The target is a helix-turn-helix domain-containing protein from Listeria.

Target sequence: MPKGEYEENFKKSLVTLYMQGVNVRYICKKYGVLRRELDQWIKQYAGEKLESTELNYILQLRELKKQKASLEKEINLLDEAIRLLQNS

Starting nanobody, numbered sequentially along the chain: QVQLVESGGGLVQAGGSLTLSCVASGRTSIIYGMGWFRQAPGKEREFVAAINLSDGSTNYADSVKGRFTISRDDAKNTVYLQMNSLKPEETAVYYCAAQIVLTRTFSEDDFAYWGQGTQVTVSS

The two are predicted to dock like this:
Amino acid sequence: MPKGEYEENFKKSLVTLYMQGVNVRYICKKYGVLRRELDQWIKQYAGEKLESTELNYILQLRELKKQKASLEKEINLLDEAIRLLQNS
Amino acid sequence: QVQLVESGGGLVQAGGSLTLSCVASGRTSIIYGMGWFRQAPGKEREFVAAINLSDGSTNYADSVKGRFTISRDDAKNTVYLQMNSLKPEETAVYYCAAQIVLTRTFSEDDFAYWGQGTQVTVSS
């Protein structure tokens, strides 16, 4: 049930992966989307295949943002540990 | 649209060496990283090594660091895994895998394409 959770270009990128023969199970698991959502988008965007460079840009940017968020979490944990030792 | 074919598996004595090869064919321009996983009988598939095809940087599982080397030949669309000082517990099916985006972690979910696997058997 969409609430505008996903940008249009992200949905198109996943449909493009499907059209290029990428396994549906991989797509759903890697990107955290439901099979029924992907099936809906496949029907909705069937004629809107992205070019390879645009596809990589969208998906690589998403991956970089994920990596950044993970590193920020690690930094916050280290900052808290340092603070605790300094205040002991 | 991308096919990965492994070769070079076989029987080797403990302490020995073996080189695995993986040839990529098809739309290889969408592959940005390649790597190796292995699955021993009764165990989950585990990461072994990966190479970034853009800059050549490599990553290894801790259990193989210093003994295994991943390398590439871009002209042949081929990635190699040199395995030295092999141990009996490294007996497994070794799978080649390819990424369509580069990742910091190397789980199965980070690889879009997989080969059929090649058996490596290390005897004592």
């Amino acid at each position: 049930m969409p609430k505008g959770e996903y940008e249009e270009n992200f949905k198109k990128s996943l449909v493009t992966l499907y059209m290029q023969g990428v396994n549906v199970r991989y797509i759903c698991k890697k990107y955290g989307v439901l099979r029924r959502e992907l099936d809906q988008w496949i029907k909705q965007y069937a004629g809107e295949k992205l070019e390879s460079t645009e596809l990589n840009y969208i998906l690589q940017l998403r991956e970089l943002k994920k990596q950044k968020a993970s590193l920020e979490k690690e930094i916050n944990l280290l900052d808290e540990a340092i603070r605790l030792l300094q205040n002991s | 649209q991308v096919q990965l074919v492994e070769s070079g598996g076989g029987l080797v004595q403990a302490g020995g060496s073996l080189t695995l090869s993986c040839v990529a064919s098809g739309r290889t321009s969408i592959i940005y990283g390649m790597g190796w996983f292995r699955q021993a009988p009764g165990k989950e598939r585990e990461f072994v090594a990966a190479i970034n095809l853009s800059d050549g940087s490599t990553n290894y599982a801790d259990s193989v660091k210093g003994r295994f080397t991943i390398s590439r030949d871009d002209a042949k669309n081929t990635v190699y895994l040199q395995m030295n000082s092999l141990k009996p517990e490294e007996t497994a099916v070794y799978y080649c895998a390819a990424q369509i985006v580069l990742t910091r972690t190397f789980s199965e979910d980070d690889f879009a394409y997989w080969g059929q696997g090649t058996q490596v058997t290390v005897s004592s």

The structures and the effects of each sequence change are computed predictions, not measurements.

The first variant, R27->T in the nanobody's CDR1, is predicted to stabilize the complex. R27 lies against the target's Q20 and hydrogen bonds to its S52, but also brings a positive charge near the target's K49. The short, neutral threonine removes that pairing of like charges and forms a hydrogen bond with Q20. Other binder residues join in: S29 takes over the bond to S52, I30 settles against Q20, and Y113 bonds to the Q20 backbone. Both the relief of repulsion and the closer fit around Q20 may contribute. This variant becomes the running best.

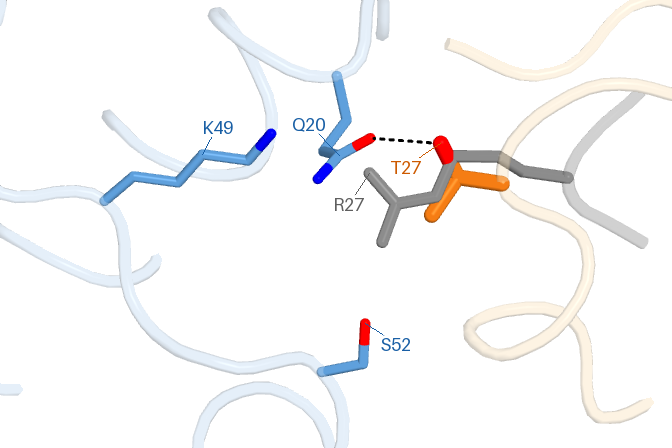
R27->T with target residues Q20, K49 and S52; in the close-ups the old side chain is gray, the new one orange and the target's residues blue. Here and below, any dashes link polar atoms that lie close in one sampled model; only those that persist from model to model count as bonds in the text.

In CDR3, L102->P gives a large predicted loss. L102 uses its backbone to hydrogen bond with Q60, on a target helix, whereas the proline variant has no reliable bound structure. Proline lacks an amide hydrogen and restricts the backbone's angles, so it may remove that bond or bend the loop away from the helix. The running best keeps L102.

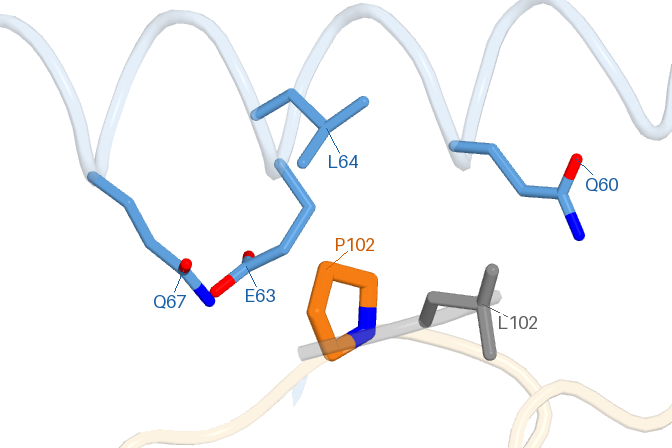
L102->P with target residues Q60, E63, L64 and Q67.

The next variant combines T27->R and Y32->M, both in CDR1, and is predicted to bind worse. Arginine regains its bond to the target's S52 but again sits near K49, and the contacts that the binder's I30 and Y113 made with Q20 disappear. Methionine lies against the target's N56, as tyrosine did. Because this reverses the first replacement, arginine is a likely contributor, and the effect of methionine cannot be separated from it. Neither replacement is kept.

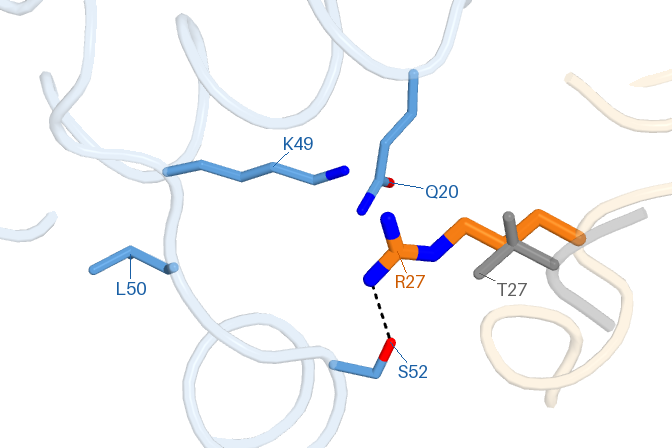
T27->R with target residues Q20, K49, L50 and S52.

Made alone, Y32->L is predicted to destabilize the complex. Both side chains rest against the target's N56, so the contacts alone do not explain the difference. A flat aromatic ring may cover the asparagine's amide better than a branched aliphatic group, or may better support the binder's own loops. Y32 stays.

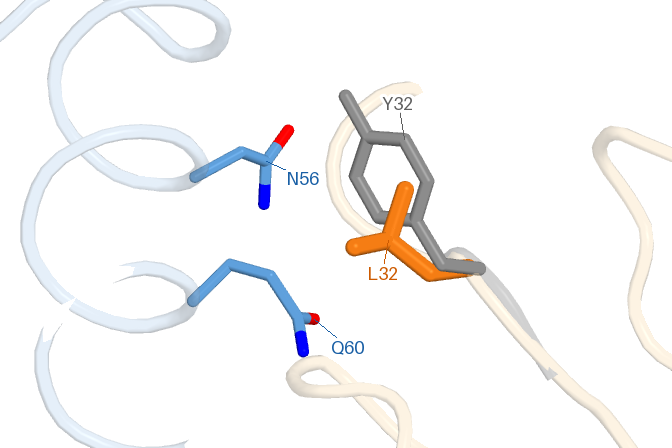
Y32->L with target residues N56 and Q60.

At the end of CDR3, Y113->F brings a predicted gain. Tyrosine lies against V22, in a target loop, and hydrogen bonds to the backbone of the target's Q20. Phenylalanine keeps the V22 contact but has no hydroxyl to make the bond. A hydrogen bond is not automatically an advantage, since a polar group must give up water to form it, and a wholly nonpolar ring may be the better neighbor for valine. F113 joins T27 in the running best.

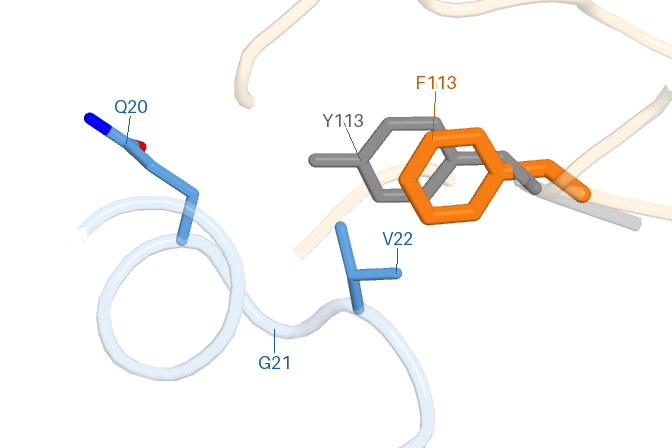
Y113->F with target residues Q20, G21 and V22.

With F111->R, also in CDR3, the nanobody is predicted to bind much worse. Either side chain only grazes the target's Y26, but in the variant the binder's D109 no longer rests against the target's K29. The effect is probably indirect: phenylalanine may help hold CDR3 in shape, a job that a flexible, charged arginine would do poorly. A residue can thus matter while making little contact with the target. F111 is retained.

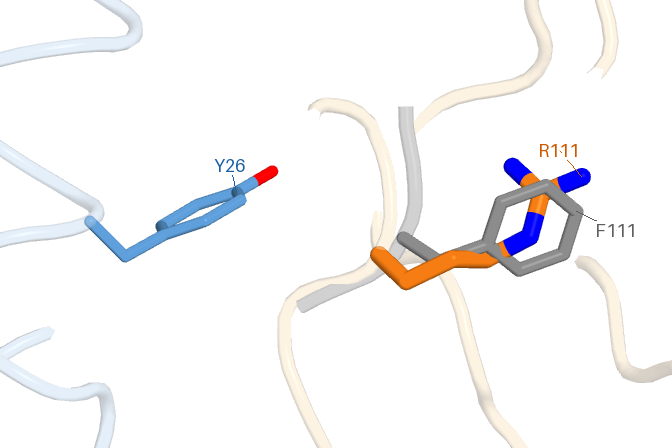
F111->R with target residue Y26.

Together, S29->N in CDR1 and I100->V and L102->T in CDR3 are predicted to stabilize the complex. Asparagine preserves serine's hydrogen bond to the target's S52. Valine, slightly smaller than isoleucine, preserves both the nonpolar contact with the target's L17 and the backbone bond to its N56. Threonine keeps the backbone bond to the target's Q60 and adds a side-chain hydrogen bond to the same residue, which leucine cannot do. That addition is a plausible source of the gain, but none of the replacements is tested alone. All three pass into the running best.

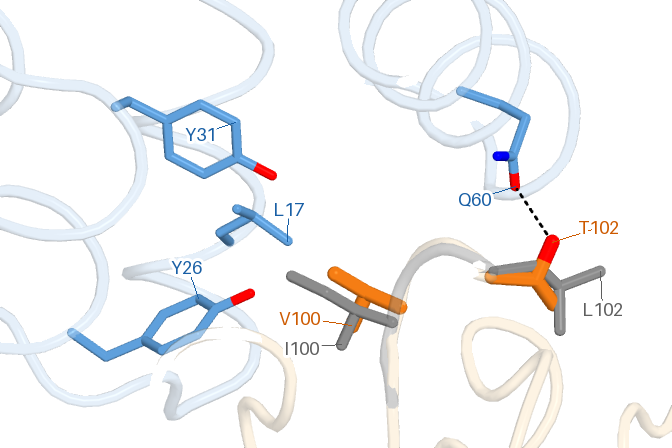
I100->V and L102->T with target residues L17, Y26, Y31 and Q60.

The replacement T102->P is predicted to destabilize the complex severely. Threonine engages the target's Q60 through both backbone and side chain, while proline offers neither an amide hydrogen nor a hydroxyl, and no dependable binding arrangement emerges. Proline has now had the same effect in place of leucine and of threonine, which points to the backbone as the sensitive feature at this position. T102 remains.

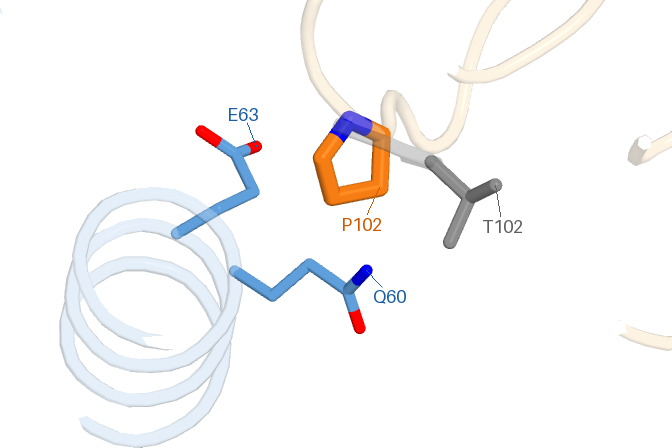
T102->P with target residues Q60 and E63.

Restoring the hydroxyl with F113->Y produces a large predicted loss. The ring still lies against the target's V22, but its earlier bond to the Q20 backbone does not return. Elsewhere, the binder's D109 gains a backbone hydrogen bond to the target's Y26. The hydroxyl may now be partly shielded from water without a partner, though the contacts do not account for the size of the loss. The direction agrees with the earlier comparison of these two residues, and the running best keeps F113.

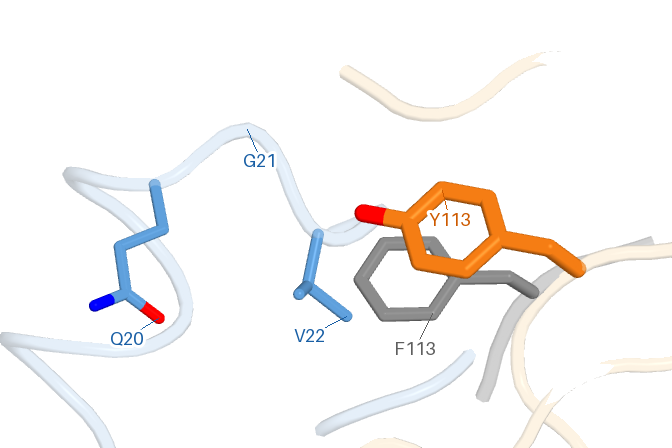
F113->Y with target residues Q20, G21 and V22.

A variant carrying D110->E and F113->V, both in CDR3, is predicted to bind better. Glutamate, like aspartate, forms a salt bridge with the target's K30 and lies near the similarly charged E63 of the target. Valine gives up the V22 contact and has no consistent partner on the target. Meanwhile, the binder's N29 now rests against S52, and its V100 against Y26. The longer acid might reach K30 more comfortably, or the smaller residue at 113 might let the loops settle closer; this variant cannot distinguish the two. It does show that a ring at 113 is dispensable in this setting. Both replacements are carried forward.

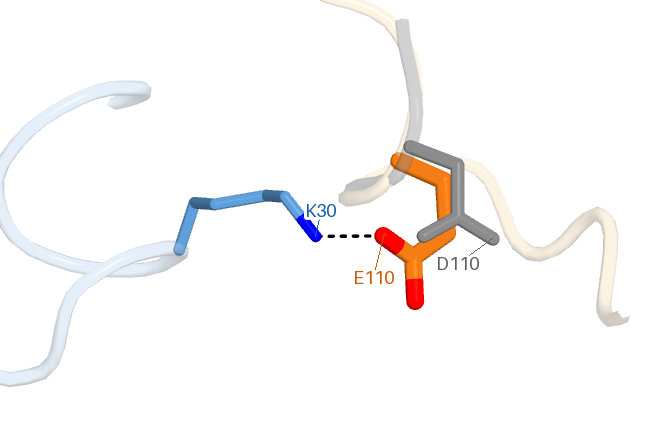
D110->E with target residue K30.

Combining T27->Q in CDR1 with V101->M and T102->H in CDR3 leads to a large predicted loss. In the running best, T27 touches and hydrogen bonds to the target's Q20, V101 lies against its L59, Q60 and E63, and T102 bonds to Q60. The variant cannot be placed on the target with confidence, so its contacts are unknown. Each replacement exchanges a short, branched side chain for a larger one, which could crowd the interface, but no single one can be blamed. The running best is unchanged.

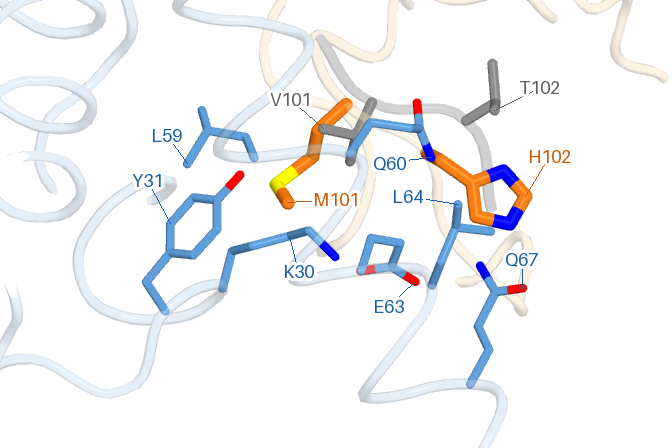
V101->M and T102->H, with the variant laid onto the earlier design's pose, and target residues K30, Y31, L59, Q60, E63, L64 and Q67.

The CDR3 replacements V100->Y, T103->Y and A112->Y together are predicted to bind far worse. V100 sits against the target's L17 and Y26 and bonds through its backbone to N56, T103 rests on the target's E63, and A112 also meets Y26. With tyrosines at these positions, the prediction finds no convincing complex. Large rings can add contact where there is space, but here at least one may be too bulky for a site filled by a small residue. All three are discarded.

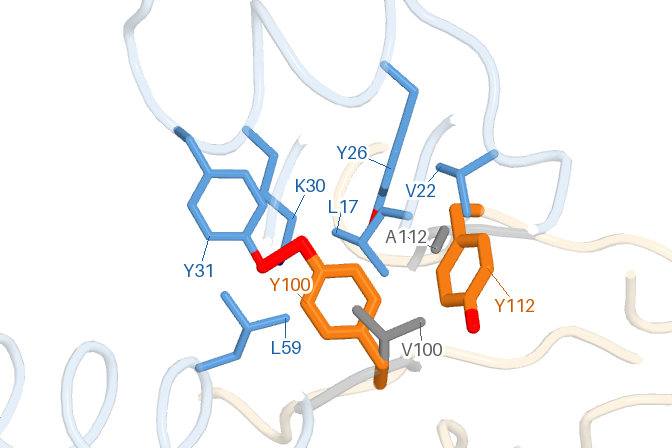
V100->Y and A112->Y with target residues L17, V22, Y26, K30, Y31 and L59.

The next variant makes V101->I, D109->G and E110->D in CDR3, and the result is a large predicted loss. Isoleucine meets the same target residues as valine, L59, Q60 and E63. Aspartate keeps the salt bridge to the target's K30 and is no longer close to E63. Glycine, however, loses the contact that D109 made with the target's K29 and only brushes Y26 and K30. Farther away, the binder's V100 loses Y26 and its R104 loses L71, suggesting that the loop shifts. Removing an acid beside the target's lysines while making the backbone more flexible is a plausible cause, although the other replacements may share responsibility. None is adopted.

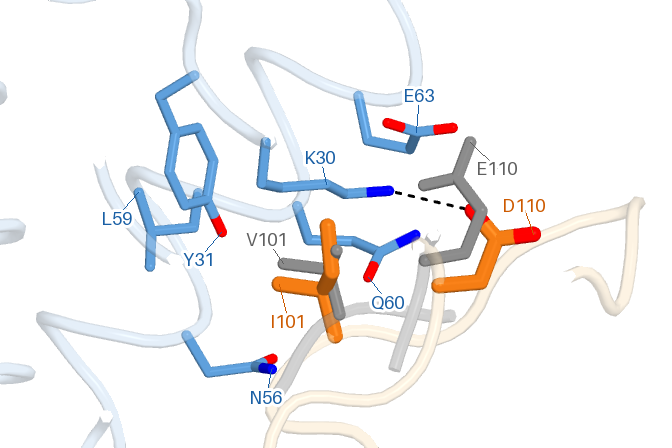
V101->I and E110->D with target residues K30, Y31, N56, L59, Q60 and E63.

In CDR1, Y32->P is predicted to destabilize the complex greatly. Tyrosine lies against the target's N56, while the proline variant has no well-defined position on the target. Leucine at this site cost less and kept the contact, so proline probably adds a distortion of the backbone to the loss of the aromatic ring. The running best retains Y32.

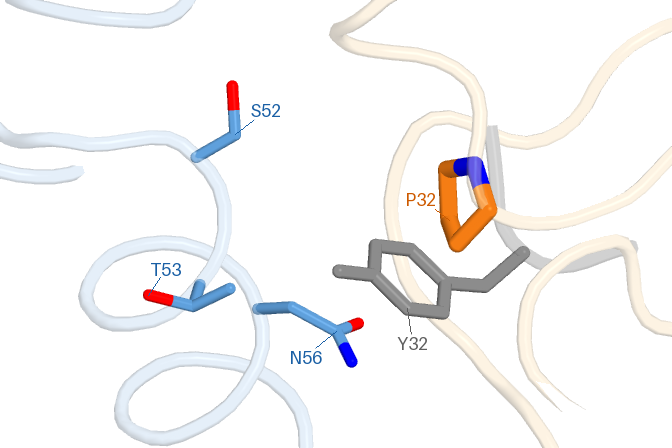
Y32->P with target residues S52, T53 and N56.

Changing CDR3 by R104->Y makes predicted binding much worse. R104 lies along Q67 and L71 on a target helix, and with tyrosine the bound structure becomes uncertain. Arginine forms no salt bridge with the target here, so its value may lie in a long, flexible chain that can follow the helix surface while leaving its charged tip in water. A rigid ring may be unable to do the same. R104 is kept.

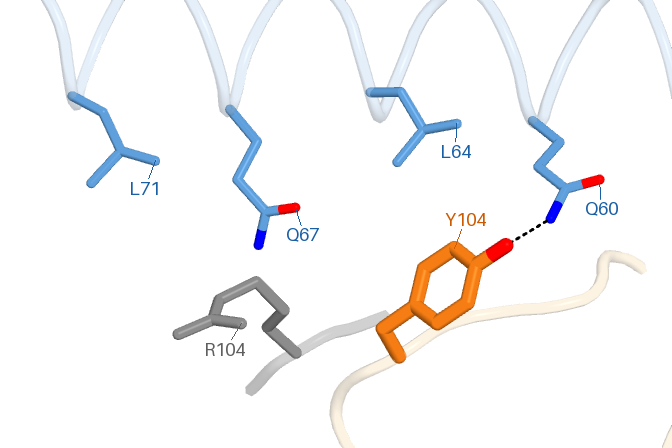
R104->Y with target residues Q60, L64, Q67 and L71.

For V100->P in CDR3, the prediction is a large loss. Valine supplies nonpolar contact with the target's L17 and Y26 and a backbone hydrogen bond to its N56. The proline variant yields no trustworthy complex. Although proline is similar in size to valine, its constrained backbone may be incompatible with that bond or with the shape of the loop. V100 stays.

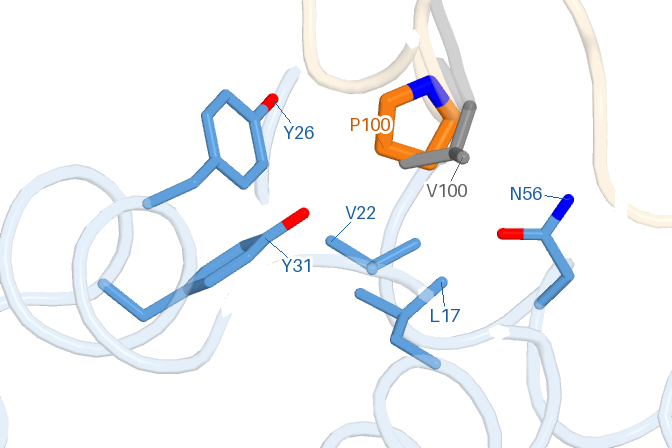
V100->P with target residues L17, V22, Y26, Y31 and N56.

The best design overall is therefore the one reached with D110->E and F113->V. Relative to the start it carries R27->T, S29->N, I100->V, L102->T, D110->E and Y113->V. It is predicted to bind far better than the starting nanobody, and its interface is modelled with confidence.

Final sequence: QVQLVESGGGLVQAGGSLTLSCVASGTTNIIYGMGWFRQAPGKEREFVAAINLSDGSTNYADSVKGRFTISRDDAKNTVYLQMNSLKPEETAVYYCAAQVVTTRTFSEDEFAVWGQGTQVTVSS

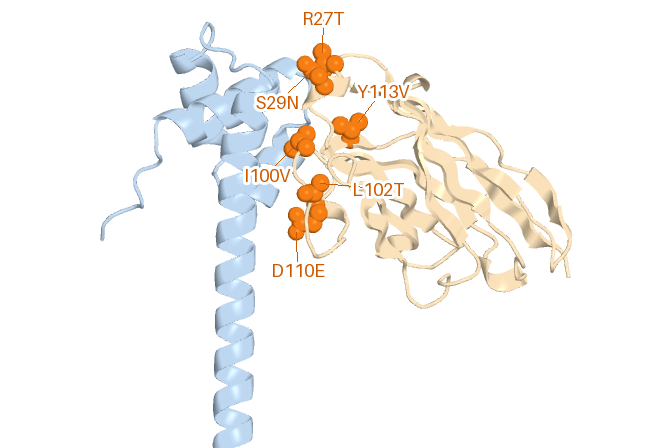
The whole final complex, with the target in pale blue, the binder in pale orange and the side chains that differ from the start as orange spheres.

Against this target, the predictions favor a CDR3 that lies closely along the helical surface, using compact side chains and backbone hydrogen bonds. The binder's position 100 suits a small, branched nonpolar residue against L17 and Y26, with its backbone bonded to N56. V101 covers the target's L59, Q60 and E63, T102 bonds to Q60, and the small T103 and A112 meet E63 and Y26, respectively. The long R104 extends the contact to the target's Q67 and L71. Acidic residues at binder positions 109 and 110 complement the target's K29 and K30, and F111 appears to support the loop. In CDR1, the favored arrangement has a short, neutral, polar residue at 27 and a nonpolar I30 against the target's Q20, a hydrogen-bonding residue at 29 for S52, and tyrosine at 32 against N56.

The predictions disfavor proline at binder positions 32, 100 and 102, arginine at 27 and 111, and tyrosine at 104 and 113. With less certainty, because these replacements come only in combinations, they also argue against glycine at 109 and against enlarging several of the compact contact residues at once.